The surface that this antibody Fv covered on its target, a YolD-like family protein from Paenibacillus sp. J31TS4, was built from strands bearing isoleucine, threonine and tyrosine side chains, bordered by loops rich in acidic residues. All structures and binding outcomes described here were computed, and none was measured.

Target sequence: MMLPEHVAEIRRHRAELEKKERPTLDEQQVSLISEAIQASLIDGTDITIKVFDMFEDRYITGRVERVDQQLRQIKLAYDGDYEWIKLSDMIGVVE

Starting Fv: VH: QVQLVESGGGVVQPGRSLRLSCAASGFTLRLYGMHWVRQTTGKGLEWVAIILFDGSEKYYADSVKGRLTISRDNSKNTLYLQMNSLRVEDTALYYCARPTRVTTPRRGAFAIWGQGTMVTVSS VL: DIQMTQSPSTLSASVGDRVTITCRASQSVSDYLAWYQQKPGKAPNLLIYKASKLQSGVPSRFSGSGSGTEFTLTISSLQPDDFATYYCQQSYDDTTFGQGTRVEIK

Predicted structure:
Amino acid sequence: MMLPEHVAEIRRHRAELEKKERPTLDEQQVSLISEAIQASLIDGTDITIKVFDMFEDRYITGRVERVDQQLRQIKLAYDGDYEWIKLSDMIGVVE
Amino acid sequence: QVQLVESGGGVVQPGRSLRLSCAASGFTLRLYGMHWVRQTTGKGLEWVAIILFDGSEKYYADSVKGRLTISRDNSKNTLYLQMNSLRVEDTALYYCARPTRVTTPRRGAFAIWGQGTMVTVSS
Amino acid sequence: DIQMTQSPSTLSASVGDRVTITCRASQSVSDYLAWYQQKPGKAPNLLIYKASKLQSGVPSRFSGSGSGTEFTLTISSLQPDDFATYYCQQSYDDTTFGQGTRVEIK
């Protein structure tokens, strides 16, 4: 019979072993993300971007306010706040 | 401006069915994973279910698995909860909830709630 | 499931008081913790997410702190609008809520 604290420790250990690698996107996936960014920038409409994380991917919903081509990132604005997201971290989009 | 409005609650006998609806306005439902949460005076707040963007992934609390089904119609900006084989312990105020704009799959805080629709299961 | 225990269950306070509510998790939830305010007949209203991030539109007198197993919601100077019930919520594993803390006028 396993004690509850043993179960919790096993779960924590397994989570640490399940670090994710950054996915490689094909040309269609990259194109969809790029097109969604442009549409949001032009139309001022919200999109949801799936952002890579080593442990659990994030979803961020807002409108593209600015594209910084030099730093290869976008400014995603929402609810009086914003976040800069690097293009290399974008792994999907919902439109 | 941003609003969620639940409907479809009522009083039913154990073993019967109800279908709850949640109408979203002021935002595009398709952009969010959506949740149902219920509340009773005895048990407080209890998470019920989540459905992701296109409806391909759904997850349920153990207490409702096999009896309740979450679904969405993004073209109507509407979320649903089909409730079958209802039990007295399903009596609660049912809310639909939208997560914060920054969230993670199957987790997160709920930024927008509806006013709730009451479900009463009694003989 | 991860159990969330709030203390105190009920708190009497006056306008202007500094109010502190504690939420304790049965195991670590990292910073996946939120705080809600609820008034009778109304839905919960999000105050704090990710343990310490203030939700848009929430007055700055509300703040959250903590990580792991112990978290605190603080109201720096209680206002008449703040008499309500407060809930914590973890979302690290199988979302669960605390039992609530009712803040009443003294």

Numbering runs sequentially along each chain. Binder residues are marked VH or VL, and unmarked residues belong to the target. Each mutant was made from the parent sequence, meaning the best design up to that point.

## Mutant 1: VH L31S and R107H

VH L31, in CDR-H1, lay against D46, I47, T61, V94 and E95, with a backbone hydrogen bond to T48. VH R107, in CDR-H3, formed a salt bridge with E56. Engineered into the parent sequence, the two edits greatly loosened predicted binding. No reliable pose emerged, so lost packing, lost charge or both could have been responsible.

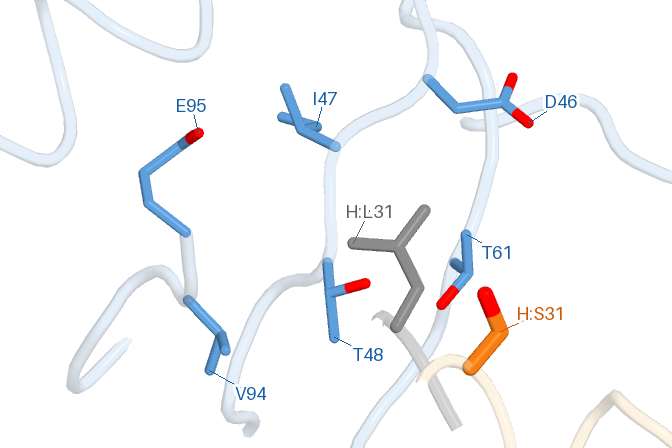
VH L31S is shown near D46, I47 and T61, with the old side chain gray, the new one orange and target residues blue. In every panel, a dashed line is a polar contact in that particular model; the text counts only contacts that most of the models share.

## Mutant 2: VH L31A

This edit trimmed the leucine beside I47 and T61 to a methyl group. On a quick computational pass, it seemed to hurt binding badly. The complex could not be modelled with confidence, but alanine was probably too short to replace leucine's packing.

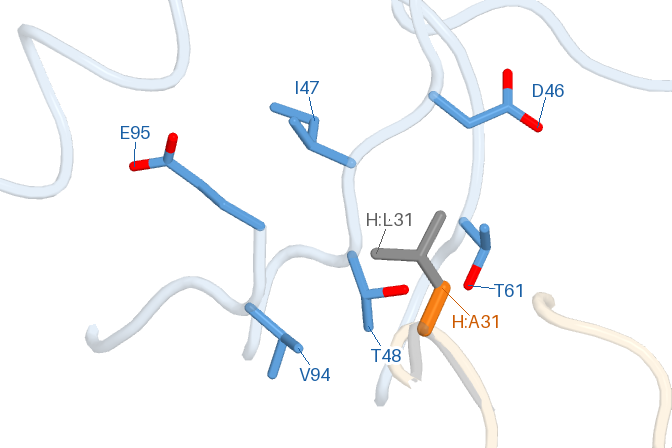
VH L31A is laid onto the parent's pose beside I47, T48 and T61.

## Mutant 3: VH L31N and T104L

The same leucine became polar, while VH T104, which rested on E56 from CDR-H3, became hydrophobic. Against the target, this form was predicted to perform far worse than the parent sequence. Its placement was uncertain, and the two effects could not be separated.

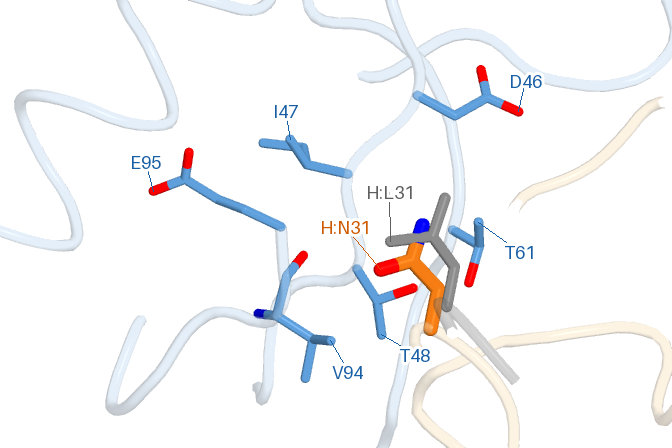
VH L31N is laid onto the parent's pose beside D46, I47 and T61.

## Mutant 4: VH R30V

VH R30, in CDR-H1, leaned on E95 and hydrogen-bonded to its backbone. The change was roughly neutral for predicted binding and was not kept. Valine only grazed V94 and E95, suggesting that the arginine's contacts contributed little.

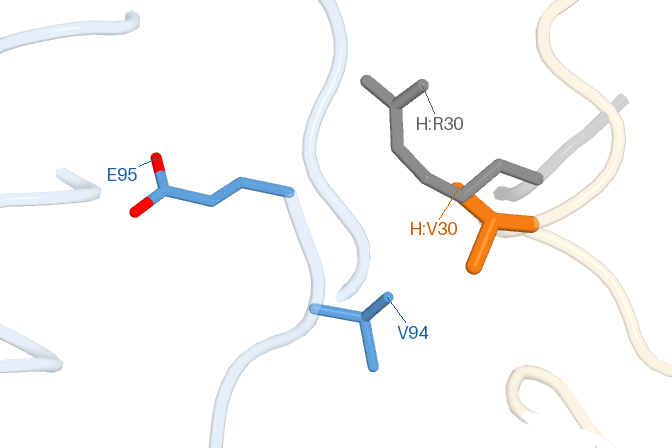
VH R30V is shown with V94 and E95.

## Mutant 5: VH L31F

An aromatic ring replaced the leucine that touched D46, I47 and T61. When evaluated, this binder was predicted to bind far more weakly than the parent sequence. No dependable pose explained the loss, though it suggested that size and shape mattered as well as hydrophobicity.

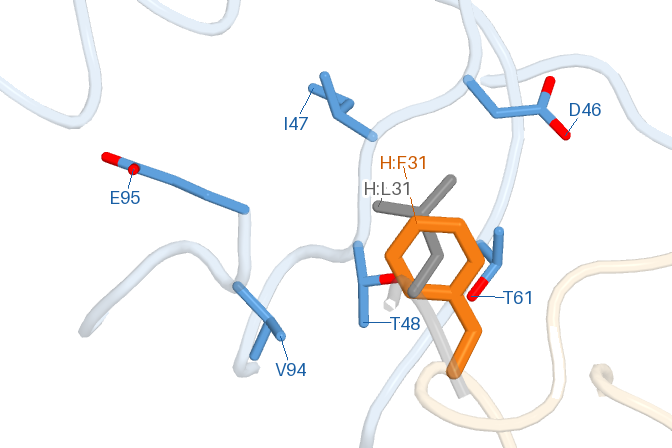
VH L31F is shown with D46, I47, T61 and V94.

## Mutant 6: VH Y32H

VH Y32, in CDR-H1, sat against T61. Built into the parent sequence, histidine loosened predicted binding. It still touched T61, but neighboring VH L31 lost contact with V94 and E95. A smaller, more polar ring may have supported the loop less well.

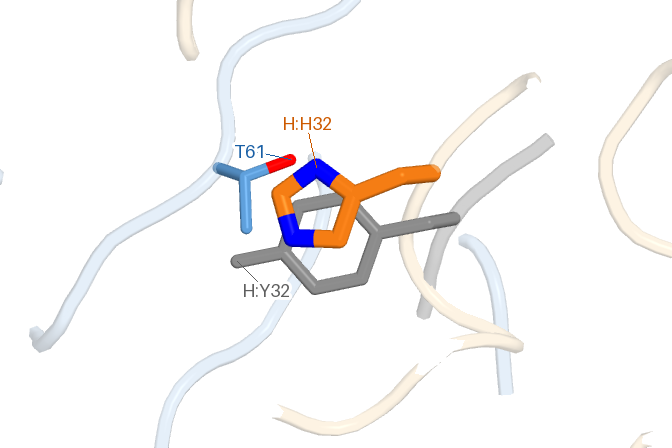
VH Y32H is shown with T61.

## Mutant 7: VH V102L

VH V102, in CDR-H3, nestled against the strand residues I60 and Y78. In the prediction, leucine seemed to hurt binding severely. No trustworthy pose was obtained, but the extra carbon and shifted branch point may have fitted poorly in a space suited to valine.

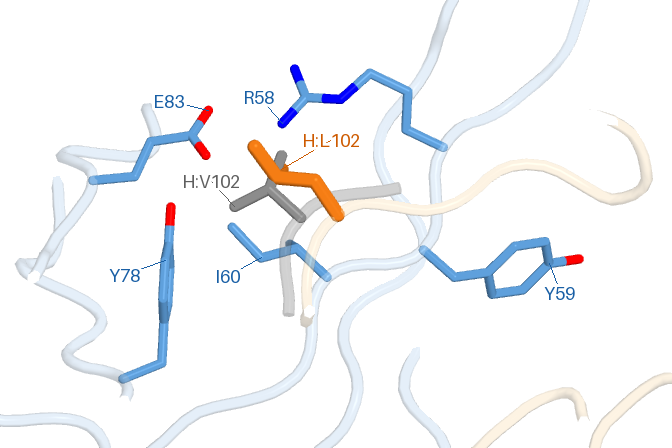
VH V102L is shown with Y59, I60 and Y78.

## Mutant 8: VH Y32F

This edit removed the hydroxyl from the tyrosine resting on T61. Against the target, the phenylalanine form was predicted to perform better, and it became the parent sequence. The T61 contact persisted, so contacts alone did not explain the gain. Possibly the hydroxyl had been shedding water on binding without finding a partner in return.

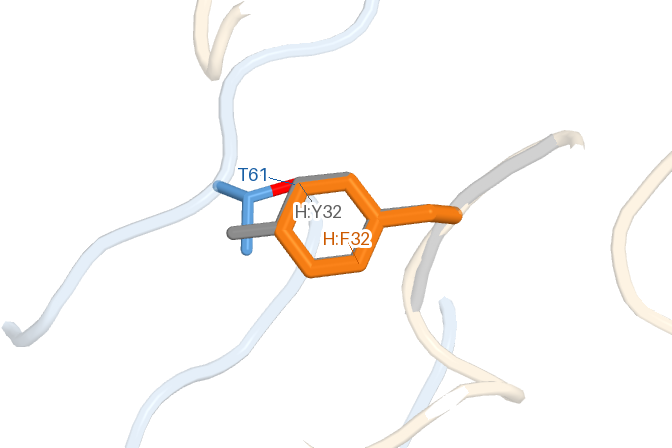
VH Y32F is shown with T61.

## Mutant 9: VH L31N

Asparagine, this time alone, replaced the leucine spanning D46, I47, T61, V94 and E95. The change hurt predicted binding greatly. Asparagine hydrogen-bonded to T48, and its backbone bonded to T48 and T61, but it packed only against T61. The added bonds apparently could not repay the lost nonpolar contact, perhaps because polar groups already bond well to water.

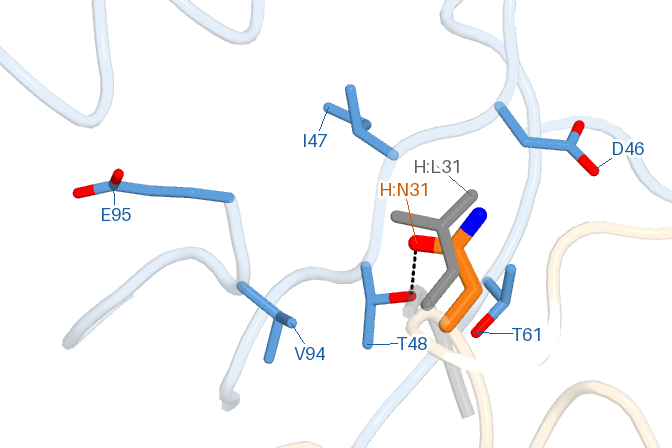
VH L31N is shown with I47, T48 and T61.

## Mutant 10: VL S56R

VL S56, in CDR-L2, scarcely reached D79. On evaluation, the arginine mutant was predicted to bind more strongly than the parent sequence and took its place. Arginine lay along D79 and hydrogen-bonded to its backbone, while VH R107 regained packing against E56. Longer reach and positive charge near an acidic loop probably helped, although no new salt bridge appeared.

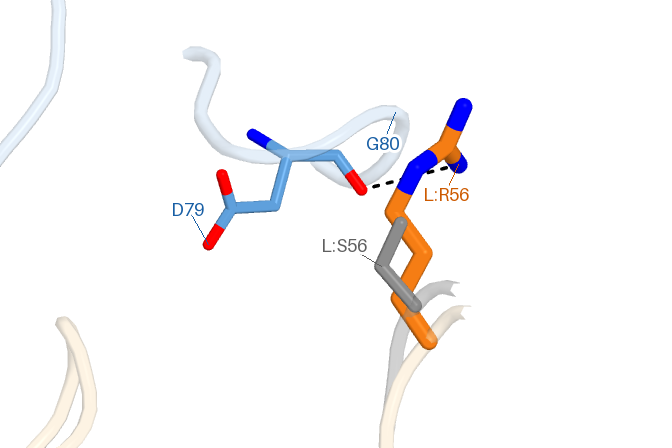
VL S56R is shown with D79 and G80.

## Mutant 11: VH L31R and R107P

In this parent, VH L31 packed against D46, I47 and T61, and VH R107 paired with E56. Introduced together, the edits sharply loosened predicted binding. No pose was secure enough to interpret. Arginine may have been another poor substitute for leucine, while proline removed a charge and could have distorted CDR-H3.

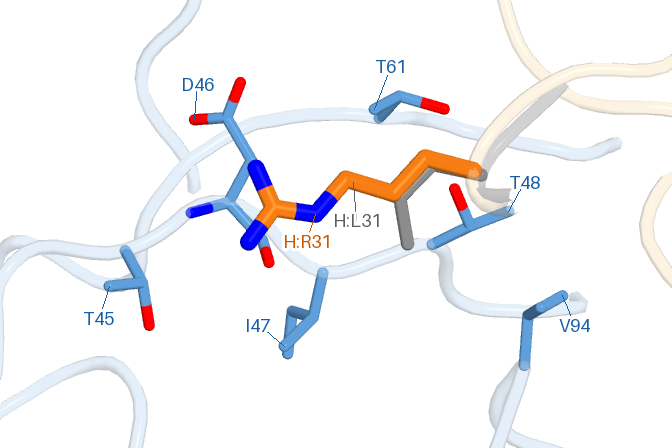
VH L31R is laid onto the parent's pose beside D46, I47 and T61.

## Mutant 12: VH G33Q and VL Y32R

Neither VH G33 in CDR-H1 nor VL Y32 in CDR-L1 touched the target consistently. On a quick computational pass, the pair seemed to help binding, and both edits were carried forward.

VH Q33 met Y59, VL R32 formed a salt bridge with E56, and VH P105 reached D57. Meanwhile, E56 lost its hydrogen bond from VH T104 and its packing and salt bridge with VH R107. Because E56 effectively swapped arginine partners, the new packing may have supplied the gain, but neither edit was tested alone.

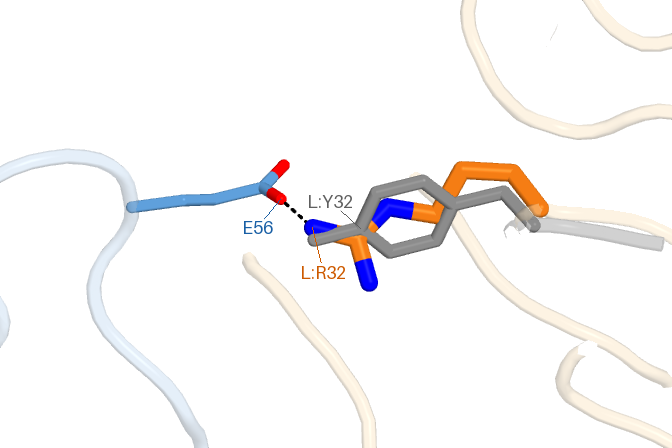
VL Y32R is shown with E56.

## Mutant 13: VH T104N and VL R32Y

Both old residues engaged E56, VH T104 by packing and VL R32 by a salt bridge. Against the target, this form was predicted to perform on a par with the parent sequence, which was retained. VH N104 touched E56 and hydrogen-bonded to the D57 backbone. VL Y32 hydrogen-bonded to E56, and VH R107 recovered its salt bridge. E56 thus appeared to accept several arrangements of partners.

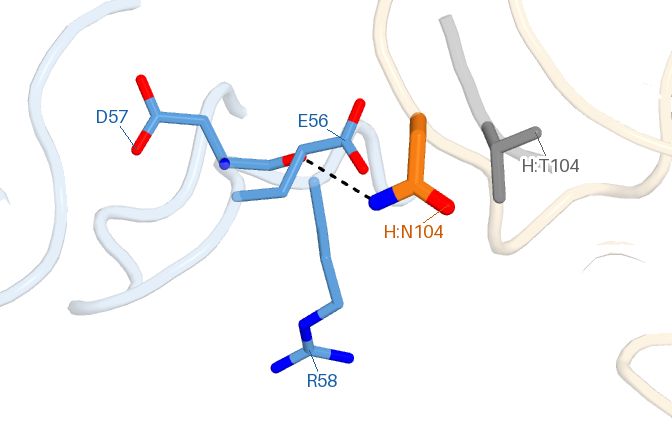
VH T104N is shown with E56, D57 and R58.

## Mutant 14: VH F53G and R101L

VH F53, in CDR-H2, covered T48, Y59 and V94. VH R101, in CDR-H3, formed salt bridges with D46 and D79, hydrogen-bonded to the T61 backbone and touched Y78. The double change hurt predicted binding severely.

Glycine made no lasting contact, and VH Q33 lost Y59. Leucine kept the backbone pairing with T61 and packed against T61, Y78 and D79, but both salt bridges vanished. Losing the ring, the charge or both could explain the result.

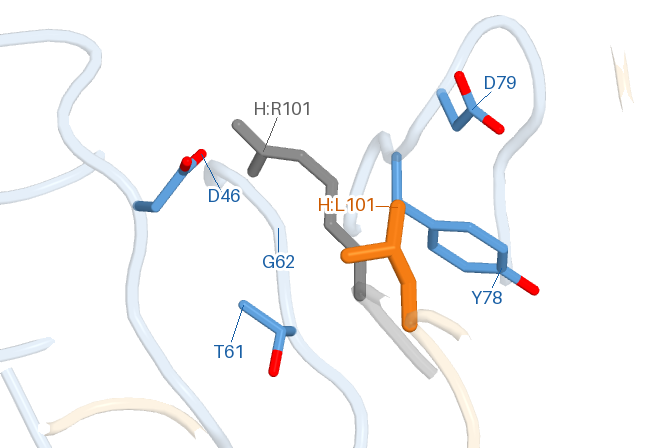
VH R101L is shown with D46, T61, Y78 and D79.

## Mutant 15: VH F32N

A small amide replaced the ring lying on T61. Once evaluated, this binder was expected to bind more weakly than the parent sequence. Asparagine only brushed T61, which also lost its contact with VH L31 and a hydrogen bond from VH R101, while VH Q33 left Y59. CDR-H3 gained other contacts, but the ring had apparently helped position its neighbors.

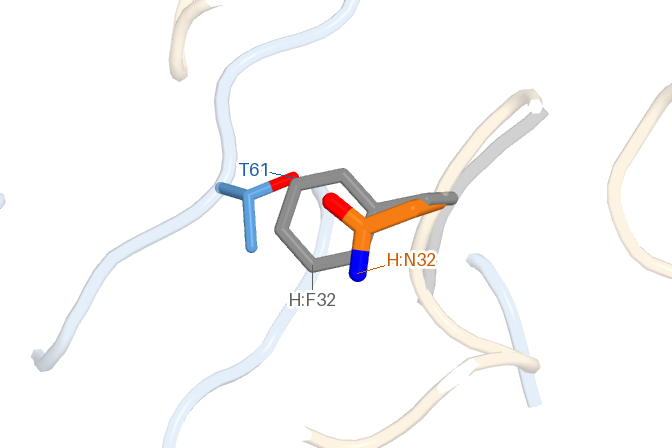
VH F32N is shown with T61.

## Mutant 16: VH R30Y and L31S

VH R30 hydrogen-bonded to the E95 backbone, and VH L31 lay against D46, I47 and T61. Engineered into the parent sequence, these edits greatly loosened modelled binding. Tyrosine rested on V94 and E95, while serine made backbone hydrogen bonds to T48 and T61 without leucine's packing. Given the earlier single edits, leucine's removal was the likelier cause.

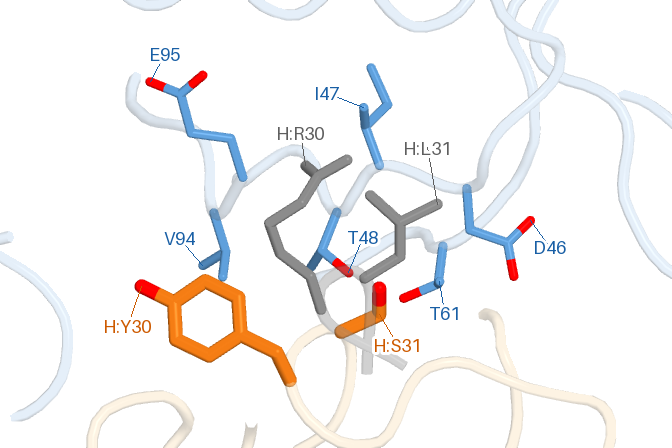
VH R30Y and L31S are shown with I47, T61, V94 and E95.

## Mutant 17: VH F32I and VL R56V

VH F32 touched T61, and VL R56 touched D79. In the prediction, the pair seemed to hurt binding badly. Both replacements kept those contacts, yet VH L31 lost T61, VH Q33 lost Y59, and VH R101 traded a hydrogen bond to T61 for packing. This resembled VH F32N and pointed to the missing ring, although lost charge near D79 may also have mattered.

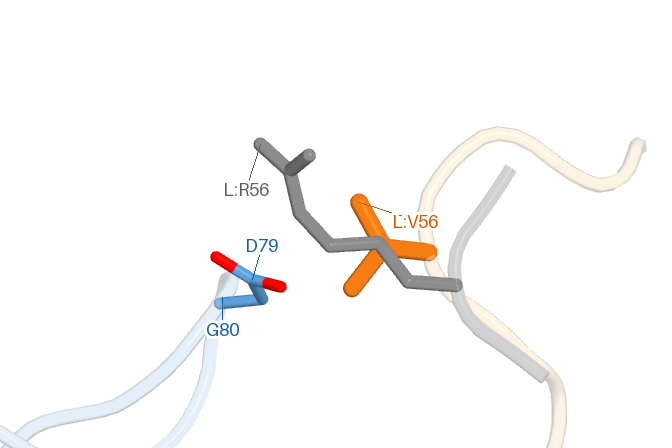
VL R56V is shown with D79 and G80.

## Mutant 18: VH T104F

A large ring replaced the threonine beside E56. Against the target, this form was predicted to perform about as well as the parent sequence, and it was not adopted. Phenylalanine touched both E56 and R58, suggesting that the position had spare room but gained little from filling it.

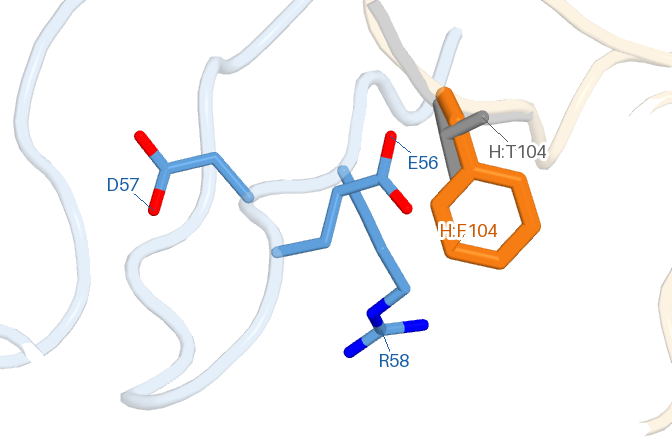
VH T104F is shown with E56, D57 and R58.

## The final design and what the predictions favored

Mutant 12 was the best design overall, carrying VH Y32F, VH G33Q, VL Y32R and VL S56R. Its predicted binding was far better than that of the starting Fv, and its interface was modelled with confidence.

Final Fv: VH: QVQLVESGGGVVQPGRSLRLSCAASGFTLRLFQMHWVRQTTGKGLEWVAIILFDGSEKYYADSVKGRLTISRDNSKNTLYLQMNSLRVEDTALYYCARPTRVTTPRRGAFAIWGQGTMVTVSS VL: DIQMTQSPSTLSASVGDRVTITCRASQSVSDRLAWYQQKPGKAPNLLIYKASKLQRGVPSRFSGSGSGTEFTLTISSLQPDDFATYYCQQSYDDTTFGQGTRVEIK

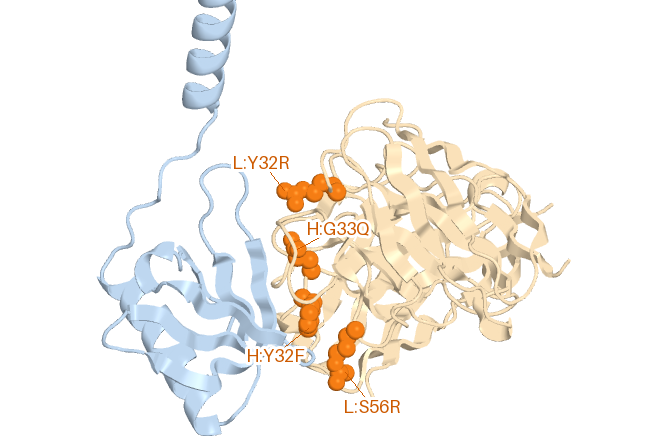
The final complex is shown with the target pale blue, the binder pale orange and side chains that differ from the start as orange spheres.

Over the target's strands, the predictions favored closely fitted hydrophobic side chains: leucine at VH 31 against I47 and T61, phenylalanine at VH 32 on T61, and valine at VH 102 against I60 and Y78. VH F53 and VH Q33 covered Y59, though neither was varied alone. The backbones of VH R101 and VH T103 paired with those of T61 and Y59.

Along the acidic loops, the favored design offered arginines: VH R101 to D46 and D79, VL R56 to D79, and VL R32 to E56. Only the benefit of VL R56 was isolated, and E56 accepted other partners. VH 30 and VH 104 tolerated the single edits tried.

The predictions argued against making VH 31 smaller, polar or aromatic, lengthening VH 102, putting a polar or nonaromatic residue at VH 32, and removing VH F53 and VH R101 together. Extra hydrogen bonds at VH 31 did not make up for the loss of a well-fitted leucine.